Interviewer: The target is the ribosome assembly RNA-binding protein YhbY: MITSKQRSFLKSLAHNLDPIVMIGKSGLTENIIKEMDICLETRELIKVKLQEGADLDPKETANIAAEKLGAEFVQAIGRKFVLYRYSKSQAKEGKQIVLPK

The starting binder is a nanobody: DVQLVESGGGSVQAGGSLRLSCAASGKTSDVLLYGWFRQAPGKEREGVAAGSSGGSVKYYADSVKGRFTVSLDNAENTVYLQMNSLKPEDTALYYCAATSVITSLRRWPTLFDYWGQGTQVTVSS

Predicted starting complex, target first:
Amino acid sequence: MITSKQRSFLKSLAHNLDPIVMIGKSGLTENIIKEMDICLETRELIKVKLQEGADLDPKETANIAAEKLGAEFVQAIGRKFVLYRYSKSQAKEGKQIVLPK
Amino acid sequence: DVQLVESGGGSVQAGGSLRLSCAASGKTSDVLLYGWFRQAPGKEREGVAAGSSGGSVKYYADSVKGRFTVSLDNAENTVYLQMNSLKPEDTALYYCAATSVITSLRRWPTLFDYWGQGTQVTVSS
């Protein structure tokens, strides 16, 4: 799991990210989980947006998604949340996010 | 599909405790949320407790908060409801439920896709 220092670093990286996964009124589904999985594998750090019609709490949704994906919950701000997961495939290409010690 | 089998129901005096079990089988890897519901005679089915499959998010009805605890054993695919300080008004048929889709988390949650047959809990005064 990540330390408080590493979490703060990830928050700073996420500040300028655009959301790449959208959750609508259909909610947290198997397809959305699969989409997040693919995005985490290629990007390690992703921002997710809960669209206006989604009746979901961002922090609770992020925690459920994180535990299902084996990812770290980084933060929730407004109707967006950020997840992090180390990607072995990105690391093999030298593209991994390098976390502070 | 997910199959759910409840057990652990029975009769107990007021103030007593019971632990319900729900054995889950089938495509349990897709489950996001497990829930416990109950239905007393002449009443509508009501939500009692729910927990995410990883255990990080839990919900309780106000009437059971502080007395009931939901938990999950991932190794055994078994969901538990620990019921303490039981009251006669807890008498009901208790159902285990599961869903692979979460559409609402703001209030007592979402529709559930899969249901067990129920186990009877009877609390006498």

Where do they meet?

Designer: The target offers a hydrophobic patch around Leu28, Leu56 and Ile64, bordered by charged residues including Glu30, Asp55, Glu60, Glu67 and Lys68. The nanobody's CDR1 and CDR2 loops lie mainly against helices, while CDR3 reaches the target loops carrying Leu28 and Asp55. Numbering runs sequentially along each chain, without an antibody scheme. All structures and binding effects here are computed, and confirming them would take experiments.

Interviewer: What does Arg106Phe do in CDR3?

Designer: It is predicted to impair binding severely. The binder's Arg106 rests against target Asp55 and forms a salt bridge with it, despite the target's positive Arg79 nearby. With phenylalanine, no reliable complex emerges, which suggests the charge pair outweighs that repulsion.

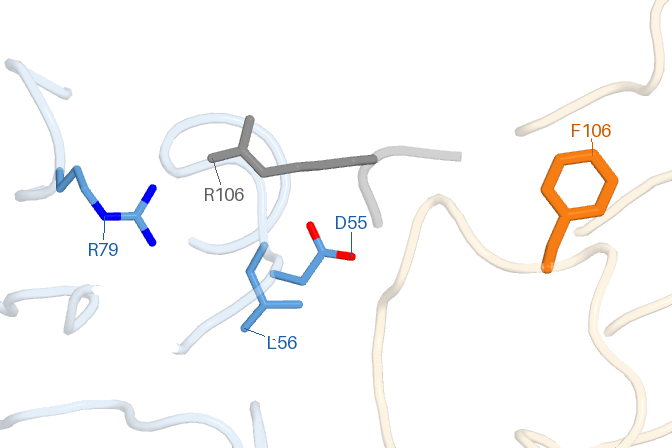
Arg106Phe overlaid on the earlier pose near target Asp55 and Arg79, with the old side chain gray, the new one orange and target residues blue. Throughout, dashed lines are the polar contacts of just the one model drawn; some don't hold up in repeat predictions, and the text doesn't count them.

Interviewer: And Gly54Ser, in CDR2?

Designer: That is expected to reduce affinity. Serine keeps glycine's backbone hydrogen bond to target Glu67 and adds side-chain bonding and packing there, but the binder's Ser52 loses contact with target Ile64. Making room for a side chain may shift the loop.

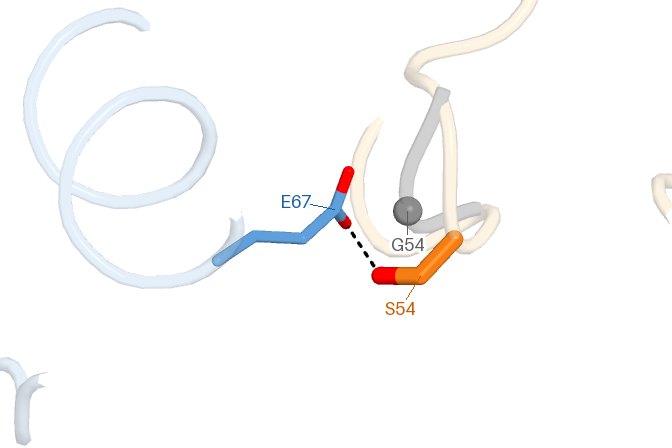
Gly54Ser beside target Glu67.

Interviewer: How does Leu32Gln fare?

Designer: It brings a large predicted loss. Leu32, in CDR1, lies against target Leu28 and Lys68, and the variant cannot be placed with confidence. A polar amide is probably a poor partner for leucine and the hydrocarbon stem of lysine.

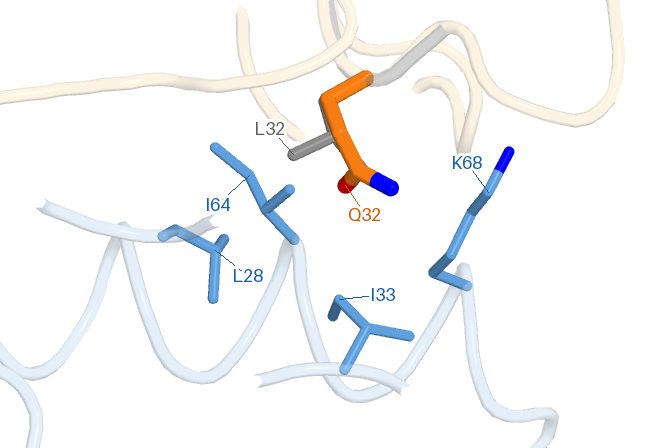
Leu32Gln overlaid on the earlier pose near target Leu28, Ile64 and Lys68.

Interviewer: What about Val101Phe + Ile102Ser + Thr103Gly?

Designer: Affinity is expected to fall sharply, and the binding mode becomes uncertain. In the current lead's CDR3, Val101 contacts target Thr29, Ile102 pairs backbones with target Leu28 while resting on Ile64, and Thr103 only grazes the site. Lost hydrophobic contact, added bulk or a looser backbone could each contribute.

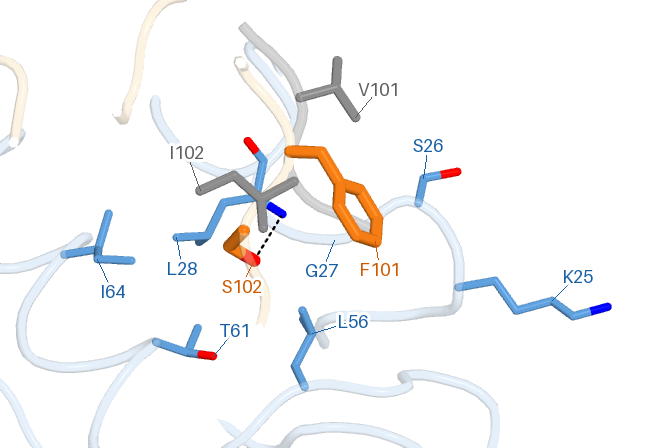
Ile102Ser and Val101Phe near target Gly27, Leu28, Leu56 and Ile64.

Interviewer: What happens with Ser52Asp?

Designer: It is predicted to impair binding greatly. Ser52 in CDR2 hydrogen-bonds to target Glu67 and touches Ile64. Aspartate yields no dependable complex, plausibly because it puts a negative charge beside that glutamate.

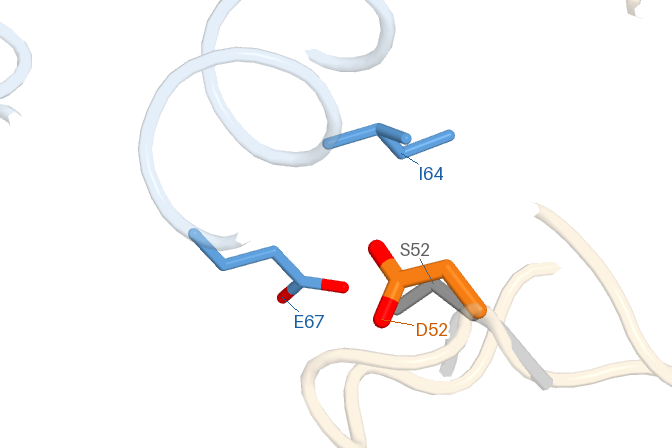
Ser52Asp overlaid on the earlier pose near target Ile64 and Glu67.

Interviewer: And Ser100Leu?

Designer: Predicted binding is essentially unchanged, so it is not kept. This CDR3 serine only brushes target Leu28, Thr29 and Glu30, and leucine merely skims Leu28. The extra hydrophobic surface apparently finds little to cover.

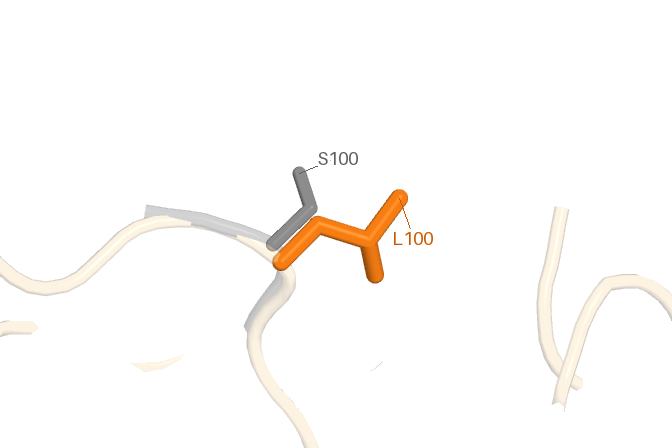
Ser100Leu, with no target residue close enough to draw.

Interviewer: How about Asp30Pro + Ser56Gly + Ser100Pro?

Designer: Together they give a large predicted loss, with no trustworthy placement. The variant removes the binder's Asp30 charge near target Glu30, but also the Ser56 hydroxyl that bonds to target Glu67. The prolines could distort CDR1 and CDR3 too, even though position 100 makes little contact. These effects cannot be separated.

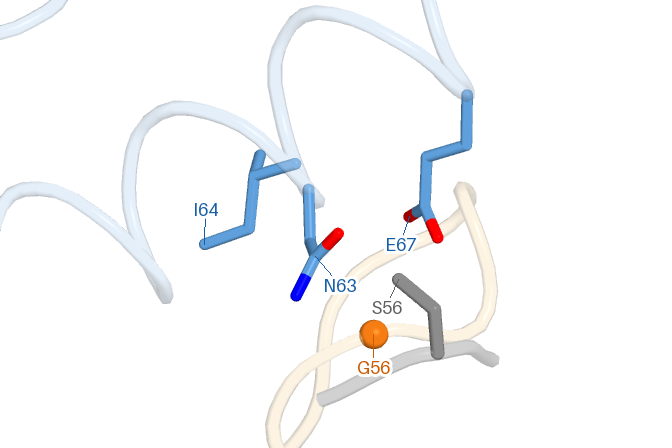
Ser56Gly overlaid on the earlier pose near target Asn63, Ile64 and Glu67.

Interviewer: What does Arg106Ile do?

Designer: It is expected to reduce affinity sharply, leaving no convincing complex. Like phenylalanine, isoleucine cannot form the salt bridge to target Asp55. With aromatic and aliphatic replacements faring alike, the missing charge is the likely cause.

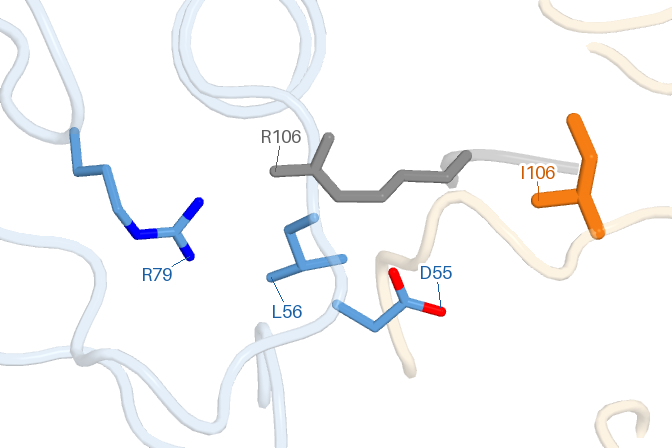
Arg106Ile overlaid on the earlier pose near target Asp55, Leu56 and Arg79.

Interviewer: And Val31Trp + Ile102Tyr?

Designer: The pair is predicted to impair binding. Trp31 in CDR1 keeps the backbone bond to target Lys68. Tyr102 retains isoleucine's contacts, adds packing against target Leu28, Leu56 and Thr61, and hydrogen-bonds to Glu60. However, the binder's Leu105 loses its backbone bond to target Asp55 and its contact with Leu56 and Glu60. The ring may be displacing a useful neighbor, though tryptophan could share the blame.

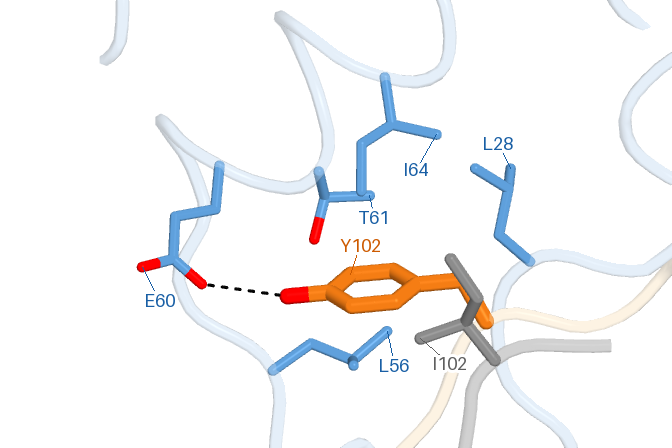
Ile102Tyr among target Leu28, Leu56, Glu60, Thr61 and Ile64.

Interviewer: What comes of Gly54Asp?

Designer: A large predicted loss. Glycine's backbone bonds to target Glu67, whereas the aspartate variant has no reliable placement. It fares worse than serine here, perhaps because charge repulsion compounds the cost of having a side chain.

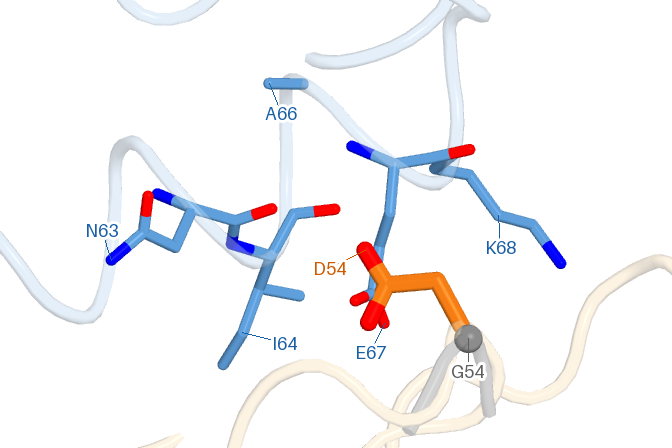
Gly54Asp overlaid on the earlier pose near target Ile64, Glu67 and Lys68.

Interviewer: And Gly54Tyr?

Designer: That is expected to reduce affinity. The ring lies against target Glu67 and Lys68, but the backbone bonds from binder positions 54 and 56 to Glu67 disappear. The binder's Val31 also loses its bond to target Lys68, and its Ser52 leaves target Ile64. Glycine seems to permit a close approach that these replacements disturb.

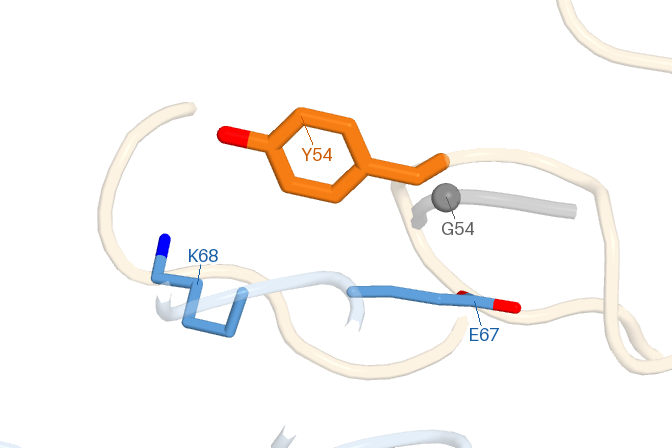
Gly54Tyr beside target Glu67 and Lys68.

Interviewer: How does Leu32Tyr + Ser104Leu fare?

Designer: It is predicted to impair binding severely, so the starting design remains the current lead. No credible complex emerges. Tyrosine may be too large where Leu32 meets target Leu28 and Lys68, and leucine in CDR3 cannot reproduce Ser104's hydrogen bond to target Asp55. Either could be responsible.

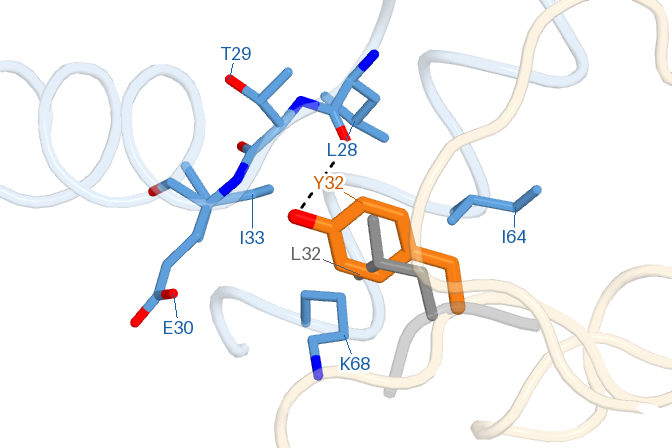
Leu32Tyr near target Leu28, Ile33, Ile64 and Lys68.

Interviewer: What about Asp30Phe + Ile102Leu?

Designer: This variant is expected to enhance affinity and becomes the current lead. In CDR1, Phe30 rests against target Glu30, where aspartate had presented a like charge. Leu102 keeps the backbone bond to target Leu28 and contact with Ile64, adding packing against Leu28 and Leu56. Target Ile64 also gains contact with the binder's Leu32 and loses it with Leu105. Relief of repulsion is a plausible explanation, but this pair alone cannot assign the credit.

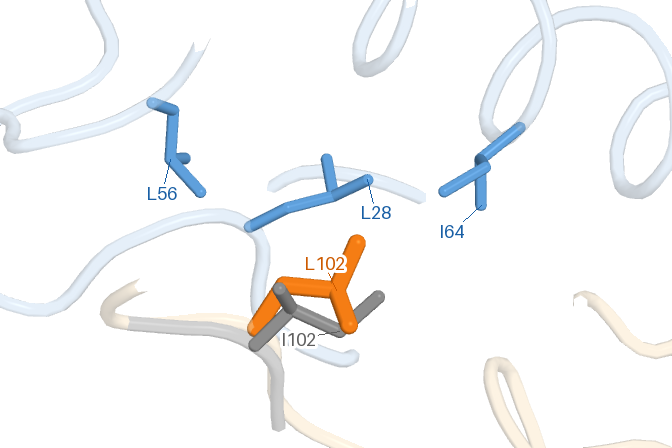
Ile102Leu among target Leu28, Leu56 and Ile64.

Interviewer: On that background, what does Ser53Tyr do?

Designer: Expected affinity stays about the same, and serine is retained. This CDR2 position trades a hydrogen bond to target Lys68 for packing against the same residue, apparently an even exchange.

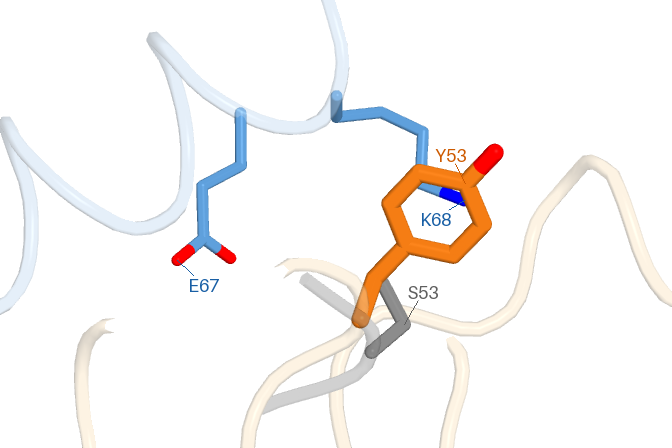
Ser53Tyr beside target Glu67 and Lys68.

Interviewer: And Ser56Asp?

Designer: That is a predicted loss. The binder's Ser56 bonds to target Glu67 through both backbone and side chain, while aspartate hardly reaches it. Nearby, binder Val57 loses target Ile64, and binder Tyr59 loses its bond and packing with target Glu60. Repulsion probably pushes this stretch of CDR2 away, and a new contact from Phe30 to target Lys34 does not compensate.

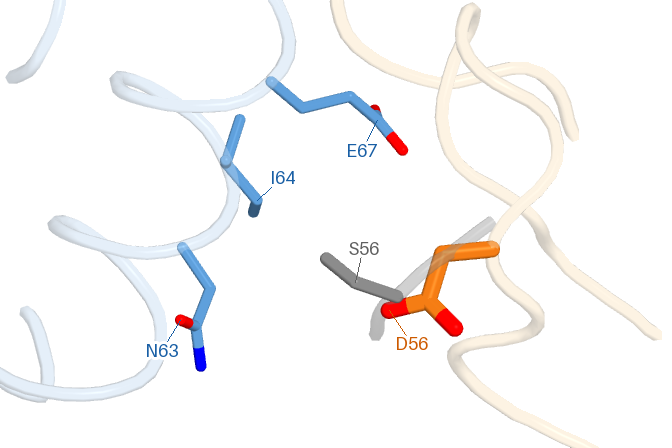
Ser56Asp near target Asn63, Ile64 and Glu67.

Interviewer: What happens with Leu32Ile?

Designer: It is predicted to impair binding. Leucine reaches target Leu28, Ile64 and Lys68, but isoleucine keeps only Lys68. Branching closer to the backbone seems to fit less well, so shape appears to matter alongside hydrophobicity. The binder also loses Ser53's bond to target Lys68 and Arg106's salt bridge to target Asp55.

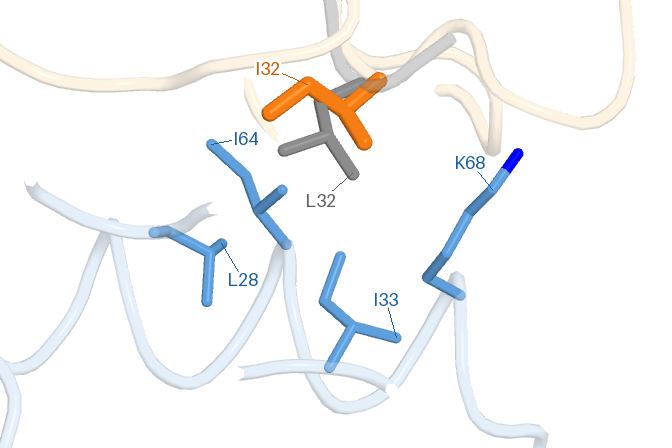
Leu32Ile near target Leu28, Ile64 and Lys68.

Interviewer: How about Val57Leu + Ser100Lys + Arg107Asn?

Designer: The combination is predicted to improve binding, and all three substitutions enter the current lead. Leu57 in CDR2 covers target Glu60 and Ile64, as valine did. In CDR3, position 100 stays peripheral, and position 107 has no steady contact before or after. Elsewhere, binder Phe30 gains target Ile33 and Lys34, and binder Leu105 regains target Ile64. The interface may settle more snugly, but the contacts do not reveal which substitution is responsible.

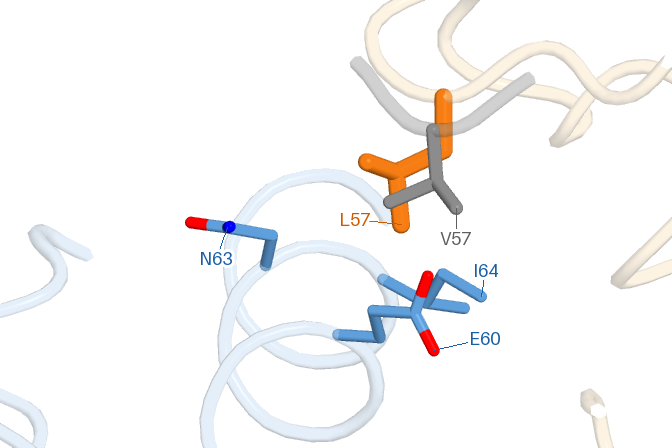
Val57Leu near target Glu60, Asn63 and Ile64.

Interviewer: And Leu57Phe + Leu102Thr?

Designer: They are expected to reduce affinity greatly and are not kept. Both binder leucines lie against target Ile64, with Leu57 also meeting target Glu60 and Leu102 target Leu28. The variant has no well-defined binding mode. Phenylalanine might crowd the helix, or the smaller, polar threonine might cover the hydrophobic patch poorly.

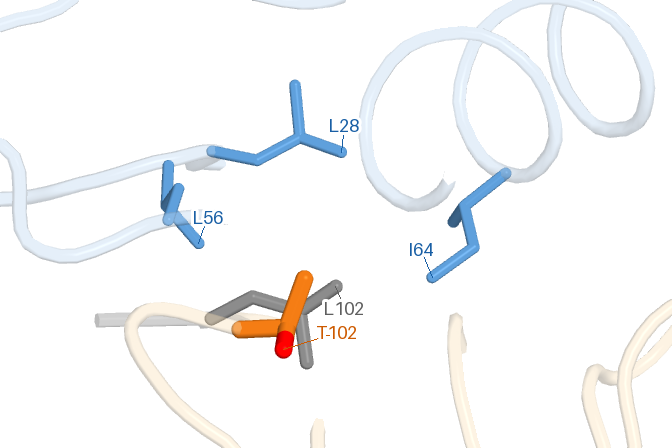
Leu102Thr near target Leu28, Leu56 and Ile64.

Interviewer: What does Leu102Ile do?

Designer: Restoring isoleucine gives a predicted gain and is carried forward. It keeps the backbone bond to target Leu28 and contact with Ile64, yet gives up packing against Leu28, while binder Ser52 loses contact with target Ile64. The contacts therefore do not explain the gain. The result hints that Asp30Phe drove the earlier paired improvement, although the background has since changed.

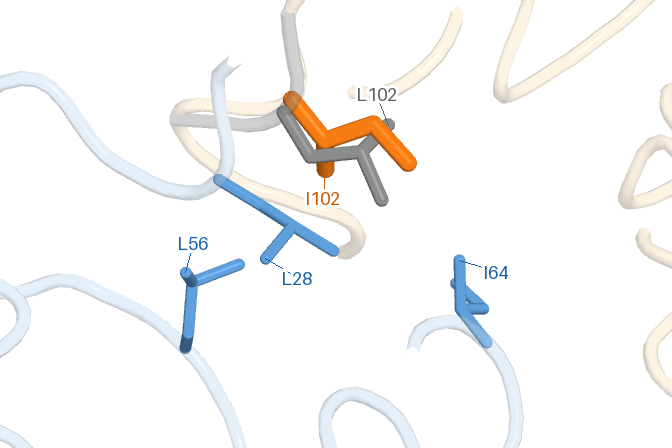
Leu102Ile among target Leu28, Leu56 and Ile64.

Interviewer: Which design comes out best overall?

Designer: The one carrying Asp30Phe + Val57Leu + Ser100Lys + Arg107Asn: DVQLVESGGGSVQAGGSLRLSCAASGKTSFVLLYGWFRQAPGKEREGVAAGSSGGSLKYYADSVKGRFTVSLDNAENTVYLQMNSLKPEDTALYYCAATKVITSLRNWPTLFDYWGQGTQVTVSS

It shows a large predicted gain over the start, and its interface is modelled with confidence.

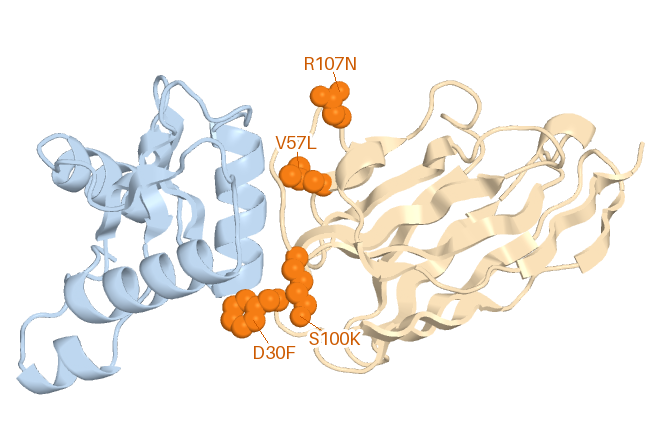
The whole final complex, with the target pale blue, the binder pale orange and side chains that differ from the start as orange spheres.

Interviewer: So what does this target want from a binder?

Designer: The predictions favor well-fitted aliphatic side chains over target Leu28 and Ile64, specifically leucine at binder position 32 and isoleucine at 102. The binder's Leu57 and Leu105 extend that packing toward target Glu60 and Leu56. At binder position 30, the favored design replaces an acid with phenylalanine against target Glu30, Ile33 and Lys34, though that substitution never appears alone.

Around the patch, they favor partners for the target's acids: binder Ser52, Gly54 and Ser56 for Glu67, binder Tyr59 for Glu60, and binder Ser104 and the positive Arg106 for Asp55. The CDR1 backbone holds target Lys68, while binder positions 53 and 100 show some tolerance. The changes they disfavor are acidic residues in CDR2 facing target Glu67, side chains at binder position 54, hydrophobic replacements for Arg106, and polar or differently shaped residues at 32 and, less certainly, 102.